# Design review: an antibody Fv against a PTS EIIB domain

The starting design is an antibody Fv that sits mainly on loops of its target, the EIIB type-1 domain of the beta-glucoside-specific PTS EIIBCA component from Halalkalibacterium halodurans. All structures and binding outcomes here are computational estimates, not measurements.

Target sequence: MKYEQLAKDIIQHVGGKENVISVVHCITRLRFKLKDEGKANTDVLKNMDGIVTVMKSGGQYQVVIGNHVPDVYKDVVEIGGFQNQA

Starting design: VH: EVQLVQSGAEVKKPGESLKISCKGSGYTFTRSYIGWVRQMPGKGLEWMGDIDIYYSAITYSEKFKVQVTISADKSISTAYLQWSSLKASDTAMYYCARAPGPKNGDAFYVLDYWGQGTLVTVSS VL: DIVMTQTPLSLSVTPGQPASISCRSSQSLLFDDGIYLLHWYLQKPGQSPQLLIYKASTRASGVPDRFSGSGSGTDFTLKISRVEAEDVGVYYCSQSFILPVTFGQGTKVEIK

The predicted pose of the binder on its target:
Amino acid sequence: MKYEQLAKDIIQHVGGKENVISVVHCITRLRFKLKDEGKANTDVLKNMDGIVTVMKSGGQYQVVIGNHVPDVYKDVVEIGGFQNQA
Amino acid sequence: EVQLVQSGAEVKKPGESLKISCKGSGYTFTRSYIGWVRQMPGKGLEWMGDIDIYYSAITYSEKFKVQVTISADKSISTAYLQWSSLKASDTAMYYCARAPGPKNGDAFYVLDYWGQGTLVTVSS
Amino acid sequence: DIVMTQTPLSLSVTPGQPASISCRSSQSLLFDDGIYLLHWYLQKPGQSPQLLIYKASTRASGVPDRFSGSGSGTDFTLKISRVEAEDVGVYYCSQSFILPVTFGQGTKVEIK
């Protein structure tokens, strides 16, 4: 895994894998649907190396990674077990 | 001031190995990418890949994925580009360049500071 | 991979006259809400490339204001309002929106 530790930290700070309903990515962002956005540590995520910013929009908790997001997404899905999101 | 200082020019024969270096100073090396860019004689610029220094995560352009190895040693603020078996077609100028690591809102991936280049000549 | 196409490939410019270089990408470079990950570099003779413009229109530190960038979507332009002798070299556009990073073919600018 290229981004194992970053992926683990992202999952922890969005409230753990149990708080994640689904995750997808666009070209630059991880787009989480969370059970409870209040469990996410937004200020921690915003200050992590590897994260440009965090924003909430359209019912999604969005973690902006940039153009390396496909590699980060792959590791997030693998570590979190999110392969078959409904 | 941000500086990237590369190792000196190399003259090699086909089949030989080579490891060239790029030392960064004047900034927090571990909060950056180091990318490698090839310029063949008389040609344009080709991105070969990069390394996220903080996470040690390496991304290759598909064209270069099996041709070179990218690595870094954080303890001496140095990134490397390495060939196990050089070919005449590897003759080129090789630049390292820095991109800011993603952090705090406005850091976008852009190659903002470049090394002086390392000329690699591979000939029989 | 995103293909970057520059026109023209060379320019010969009288000192003090303007120059304009076009760059087209094979797909939109829009990074969320009006930001385009399109950058311009100058490689002066015998030198490394240097960043001139990033995010389509923002000048890098120390770059004279005679350089300006504009454009959106897939079409971008670098303008030099008055070309000086120190501006000679090869200009490259580049995108960092989708890896791998790709560059245009370069535009060689000369003084005639």
């Amino acid at each position: 895994m290229k981004y194992e530790q970053l992926a683990k930290d992202i999952i922890q700070h969005v409230g753990g894998k149990e708080n994640v309903i689904s995750v997808v990515h666009c070209i630059t962002r991880l787009r989480f649907k969370l059970k409870d956005e209040g469990k996410a540590n937004t200020d921690v995520l915003k200050n992590m190396d590897g994260i440009v910013t965090v924003m909430k929009s359209g019912g999604q908790y969005q973690v902006v990674i940039g153009n390396h997001v496909p590699d980060v997404y792959k590791d997030v899905v693998e570590i979190g077990g999110f392969q078959n999101q409904a | 001031e941000v500086q990237l200082v590369q190792s000196g020019a190399e003259v090699k024969k086909p089949g030989e190995s080579l490891k060239i270096s790029c030392k960064g100073s004047g900034y927090t090396f571990t909060r950056s990418y180091i990318g490698w860019v090839r310029q063949m004689p008389g040609k344009g610029l080709e991105w070969m890949g990069d390394i996220d220094i903080y996470y040690s995560a390496i991304t290759y352009s598909e064209k270069f994925k099996v041709q070179v190895t990218i690595s870094a040693d954080k303890s001496i603020s140095t990134a490397y580009l390495q060939w196990s078996s050089l070919k005449a077609s590897d003759t080129a100028m090789y630049y390292c360049a820095r991109a800011p690591g993603p952090k705090n809102g406005d850091a976008f991936y852009v190659l903002d500071y470049w090394g002086q280049g390392t000329l690699v000549t591979v000939s029989s | 991979d995103i293909v970057m196409t520059q026109t023209p490939l060379s320019l010969s410019v009288t000192p003090g006259q303007p120059a304009s270089i076009s760059c087209r990408s094979s797909q939109s470079l829009l990074f969320d809400d009006g930001i385009y990950l399109l950058h311009w570099y100058l490689q002066k003779p015998g030198q490394s490339p240097q960043l001139l413009i990033y995010k389509a229109s923002t000048r890098a530190s120390g770059v004279p204001d005679r350089f300006s960038g504009s454009g959106s979507g897939t079409d971008f332009t670098l303008k030099i309002s008055r070309v000086e002798a120190e501006d000679v070299g090869v200009y490259y556009c580049s995108q960092s929106f989708i890896l791998p990073v790709t560059f245009g073919q370069g535009t060689k600018v000369e003084i005639k």

Numbering is sequential along each chain. Heavy-chain CDR-H1 and CDR-H2 meet target K2, Y3, L6, D49, H68 and D71, while CDR-H3 pairs its backbone with target G50 and V52. The light chain covers target I27 to R29, V64, N67 and H68.

## 1. Heavy-chain Y33F and P102V

This variant is predicted to bind the target worse. Originally, heavy-chain Y33 rests against target H68, and P102 against target G50 to V52. The variant has no reliable pose, so contacts cannot explain the loss.

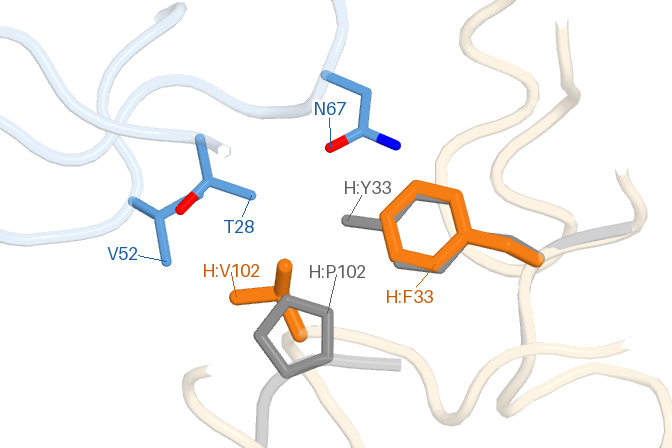
Heavy-chain Y33F and P102V near target T28, V52 and N67, with the old binder overlaid on the new pose (old side chains gray, new orange, target blue). Each close-up shows one of several predicted models, with close polar atoms joined by dashes; only those that persist from model to model count as bonds in the text.

## 2. Heavy-chain P102V and light-chain F97L

As a variant of the starting design, this is modelled as an about equally effective binder and is not kept. The pose changes: heavy-chain V102 lies against target T28 and V52, while light-chain L97 meets target C26 and bonds to the backbone of I27.

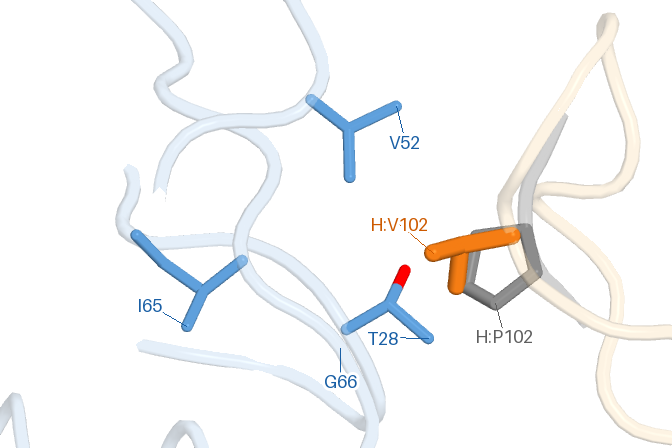
Heavy-chain P102V, overlaid near target T28, V52, I65 and G66.

## 3. Heavy-chain P102V and D106N, light-chain I98A

This variant is expected to bind far more strongly and becomes the best design so far. Heavy-chain V102 keeps the backbone bond to target G50, heavy-chain N104 gains one to target I51, and light-chain F31 reaches target V52. The new N106 and A98 make little contact. Removing proline's ring may help the backbones pair, but no substitution is isolated.

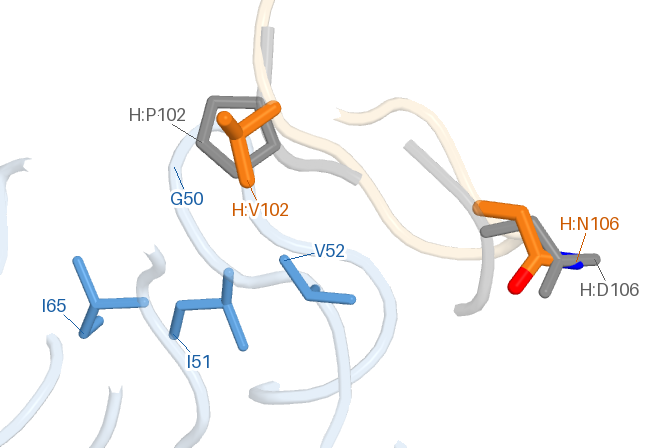
Heavy-chain P102V and D106N near target G50, I51 and V52.

## 4. Heavy-chain T59Y and light-chain Q27L

This pair is a large predicted loss for binding. Heavy-chain 59 trades its hydrogen bond to target D71 for packing against target N67, H68, P70 and D71, and light-chain 27 loses a marginal contact. The pose changes, perhaps to accommodate tyrosine's bulk.

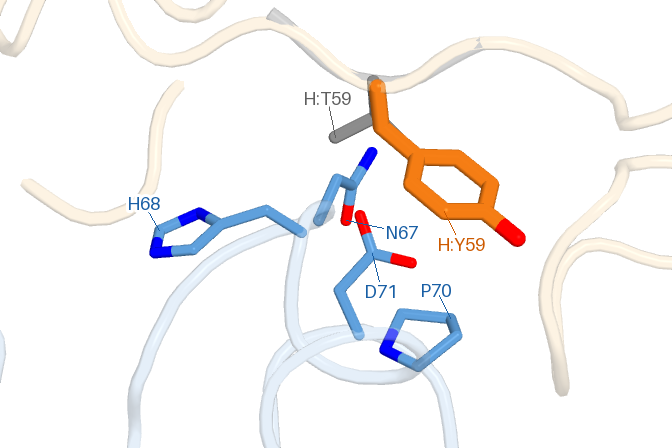
Heavy-chain T59Y, overlaid near target N67, H68, P70 and D71.

## 5. Heavy-chain D52M and light-chain D32Q

Carrying these substitutions, the modelled complex appears far less stable than the best design so far. Heavy-chain D52 normally hydrogen-bonds to target Y3, and light-chain D32 forms a salt bridge with target R29. No dependable pose emerges, suggesting that one or both carboxylates matter.

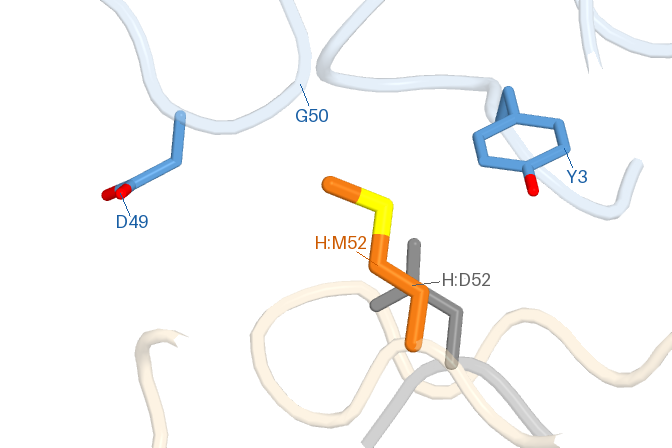
Heavy-chain D52M near target Y3, D49 and G50.

## 6. Heavy-chain Y33F and light-chain F31Y

The variant is computed to bind far worse. Heavy-chain F33 still meets target H68, but light-chain Y31 keeps only target T28, losing V52 and V64. The backbone bond to target I51 also goes. The added hydroxyl may suit those valines poorly, though the one removed from heavy-chain 33 could also matter.

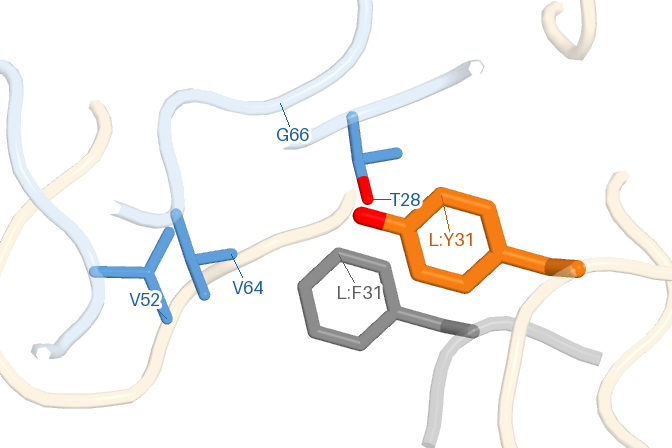
Light-chain F31Y near target T28, V52 and V64.

## 7. Heavy-chain N104Q and Y109D

Relative to the best design so far, this is a much weaker predicted binder. Beforehand, heavy-chain N104 bonds to target N47 and I51, and heavy-chain Y109 covers target N67 and H68. Replacing that ring with a charge plausibly costs packing, but the new pose is uncertain.

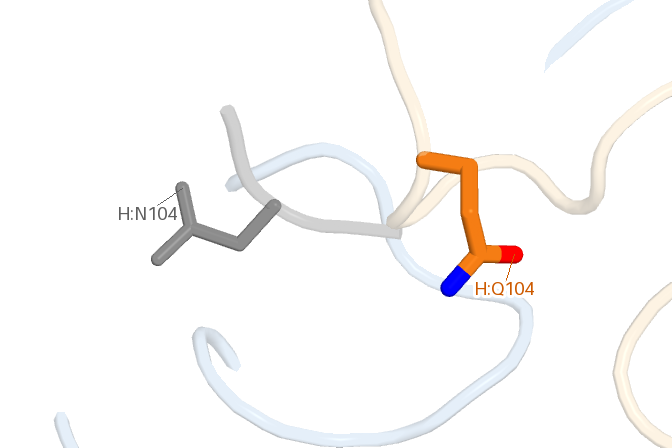
Heavy-chain N104Q in overlay, with no target residue near enough to draw.

## 8. Heavy-chain V102P and N104Q

This variant is expected to bind much less strongly. The restored proline touches target D49 to V52 without the backbone bond to G50, and the glutamine loses asparagine's bonds to target N47 and I51. Packing alone seems a poor replacement for these hydrogen bonds.

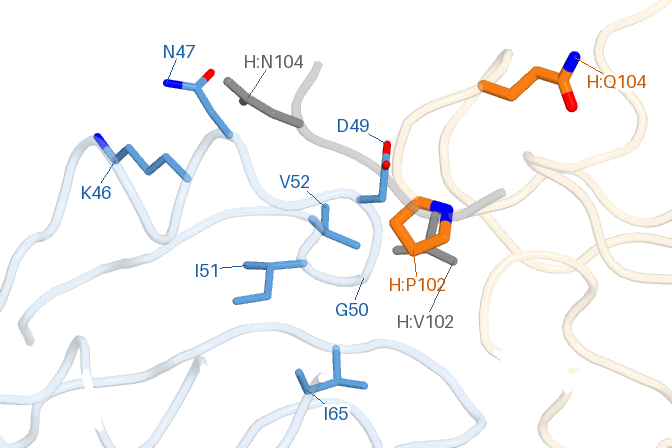
Heavy-chain V102P and N104Q near target N47, G50, I51 and V52.

## 9. Heavy-chain D52I, Y54H and I58E

Together these are a large computed loss for binding. The original residues hydrogen-bond to target Y3, D49 and K2 respectively. Isoleucine cannot reproduce aspartate's side-chain bond, but without a trustworthy pose the cause remains open.

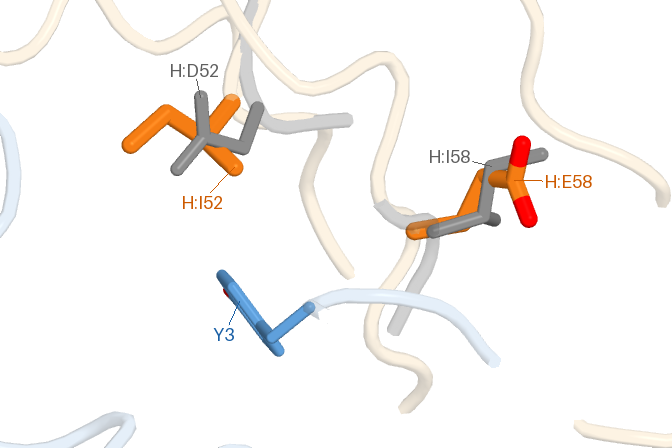
Heavy-chain D52I and I58E near target Y3.

## 10. Light-chain F97L and V101L

With these substitutions, the modelled complex appears more stable, making this the best design so far. Light-chain L97 keeps target I27 but releases T28, while light-chain L101 now grazes target N67. These small shifts do not clearly explain the gain.

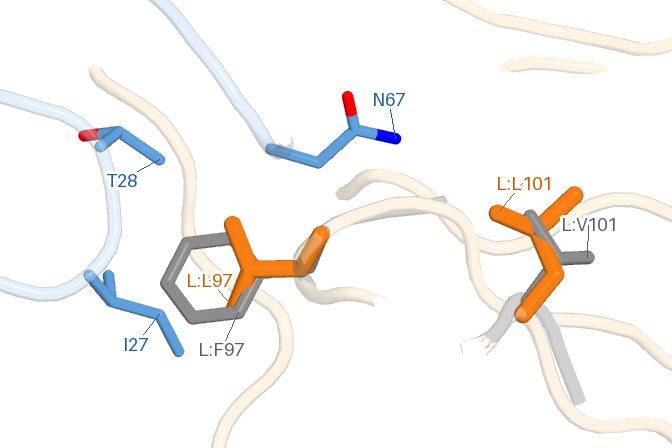
Light-chain F97L and V101L near target I27, T28 and N67.

## 11. Heavy-chain V102M and light-chain L97K

This variant is predicted to bind far worse. Light-chain K97 still touches target I27, but heavy-chain M102 leaves target V52 for Y3, L6 and I65. Heavy-chain D52 and Y54 lose their hydrogen bonds to the target, so methionine's reach may disturb CDR-H2.

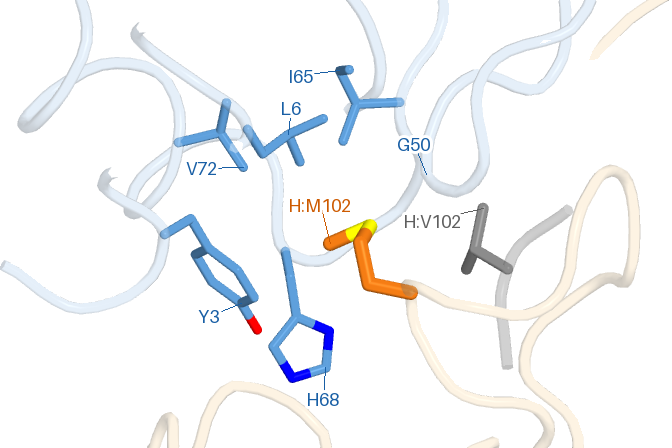
Heavy-chain V102M, overlaid near target Y3, L6, G50 and I65.

## 12. Heavy-chain I58D and G105M

As a variant of the best design so far, this is a weaker modelled binder. Heavy-chain 58 keeps its backbone bond to target K2, but heavy-chain 105 and 102 lose theirs to target V52 and G50. Glycine may permit a loop shape that methionine disfavors.

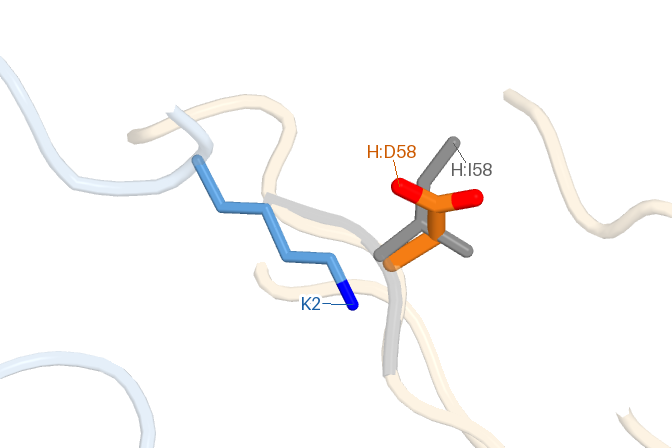
Heavy-chain I58D near target K2.

## 13. Heavy-chain Y109G and V110A

This variant is expected to bind less strongly. Glycine gives up tyrosine's packing against target N67 and H68, while heavy-chain 110 makes no lasting contact either way. Bonds to target D49 and G50 also disappear, suggesting effects beyond the missing ring.

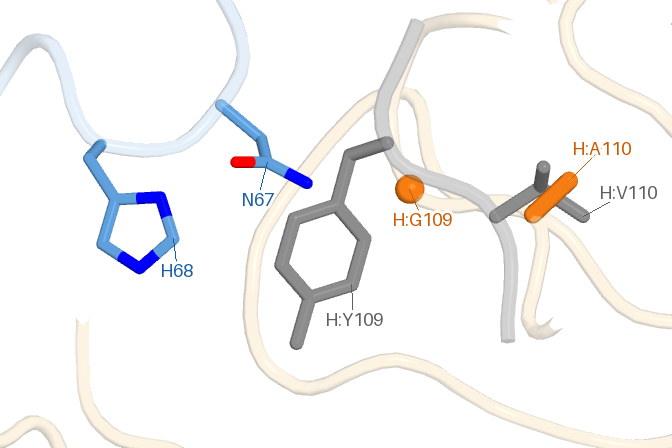
Heavy-chain Y109G and V110A near target N67 and H68.

## 14. Heavy-chain Y55L and G105Y

The pair is a large predicted loss for binding. Heavy-chain Y55 ordinarily spans target Y3, L6 and D49, and heavy-chain G105 pairs with target V52. Lost aromatic packing or a crowded loop could be responsible, but there is no reliable pose to distinguish them.

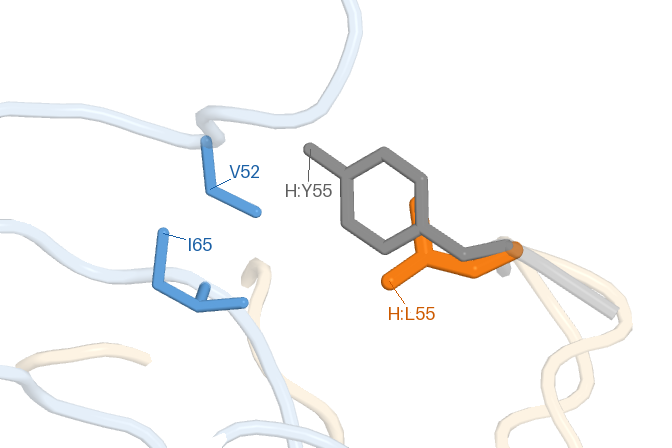
Heavy-chain Y55L, overlaid near target V52 and I65.

## 15. Heavy-chain N104R and D112E

Carrying these substitutions, the computed complex appears less stable. Heavy-chain R104 retains contact with target K46 and adds bonds to N47 and I51, but heavy-chain G105 loses its bond to target V52. Heavy-chain 112 has no steady contact before or after, leaving the loss largely unexplained.

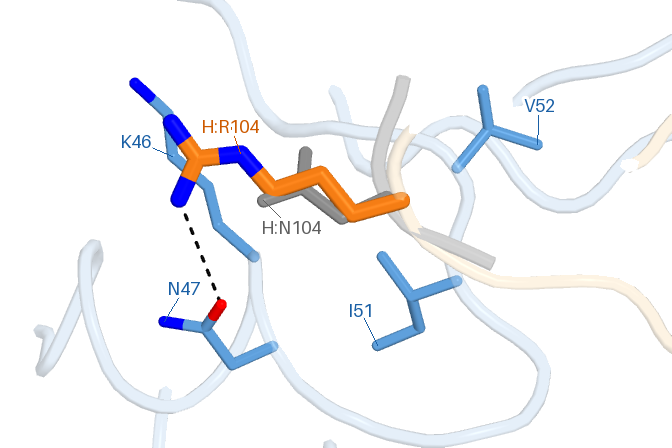
Heavy-chain N104R near target K46, N47, I51 and V52.

## 16. Heavy-chain Y109E, light-chain F31H and A98H

This variant is modelled to bind far worse. Heavy-chain E109 and light-chain H31 hydrogen-bond to target H68 and T28 respectively, but surrender most of their predecessors' packing. Light-chain 98 still meets target I27. The new bonds apparently cannot offset this, together with lost CDR-H2 bonds to target Y3 and D49.

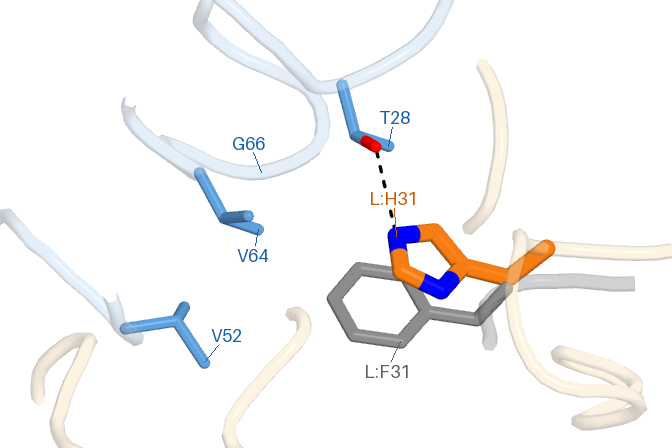
Light-chain F31H near target T28, V52 and V64.

## 17. Heavy-chain V102L and N104R

This variant is a stronger predicted binder and becomes the best design so far. Leucine keeps the backbone bond to target G50 and packing against V52. Arginine bonds to target N47 and I51, although heavy-chain G105 loses its bond and light-chain F31 leaves target V52 and V64. Since N104R makes the same bonds in variant 15, the difference likely lies in leucine or the absence of D112E.

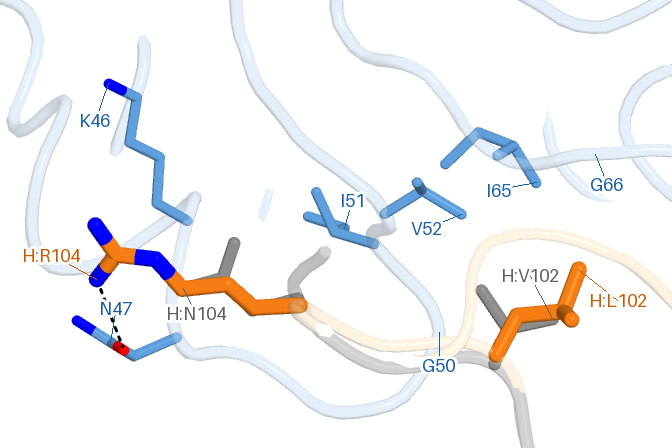
Heavy-chain V102L and N104R near target N47, G50, I51 and V52.

## 18. Heavy-chain Y33H, A57E and K103Y

This variant is expected to bind far less strongly. Beforehand, heavy-chain Y33 meets target H68, heavy-chain A57 fits against target K2 and Y3, and heavy-chain K103 makes only glancing contact. Glutamate may crowd alanine's site, but no dependable pose supports an explanation.

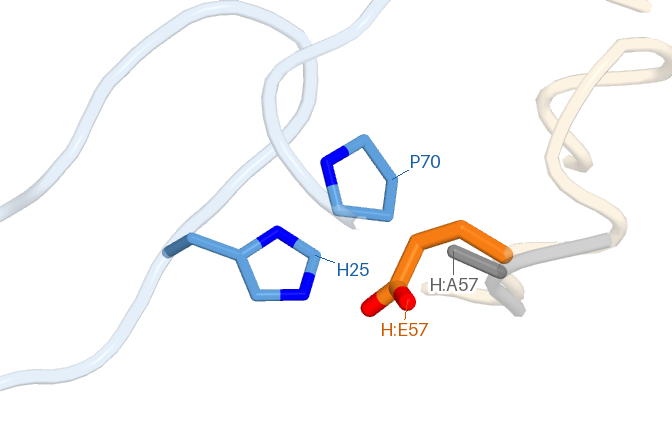
Heavy-chain A57E, overlaid near target H25 and P70.

## The final design and what the target wants

Variant 17 is the best overall: VH: EVQLVQSGAEVKKPGESLKISCKGSGYTFTRSYIGWVRQMPGKGLEWMGDIDIYYSAITYSEKFKVQVTISADKSISTAYLQWSSLKASDTAMYYCARAPGLKRGNAFYVLDYWGQGTLVTVSS VL: DIVMTQTPLSLSVTPGQPASISCRSSQSLLFDDGIYLLHWYLQKPGQSPQLLIYKASTRASGVPDRFSGSGSGTDFTLKISRVEAEDVGVYYCSQSLALPLTFGQGTKVEIK

It carries heavy-chain P102L, N104R and D106N with light-chain F97L, I98A and V101L. Its interface is confidently modelled, and its predicted binding is far better than the starting design's.

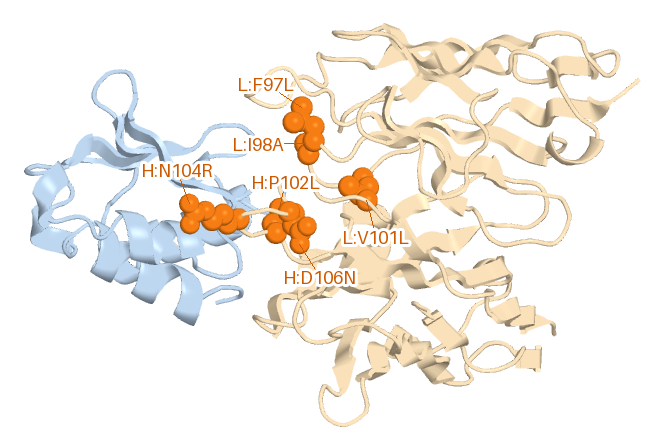
The final complex, with the target pale blue, the binder pale orange and side chains differing from the start as orange spheres.

The predictions favor a CDR-H3 that pairs its backbone with target G50 and I51. That goes with a branched aliphatic residue at heavy-chain 102 against target V52, arginine or asparagine at heavy-chain 104, and glycine at 105. They also favor aromatic packing from heavy-chain Y55 at target Y3 and L6, heavy-chain Y33 and Y109 at target H68, and light-chain F31 at target T28. The preferred polar partners are heavy-chain D52, Y54 and T59 for target Y3, D49 and D71, and light-chain D32 for target R29. Modest nonpolar side chains suit light-chain 97 and 98 near target I27.

The predictions disfavor variants that remove those acids, replace the rings with small or more polar residues, enlarge heavy-chain 59 or 105, or place methionine at heavy-chain 102 or glutamine at 104. Because every variant combines substitutions, each of these preferences remains an inference.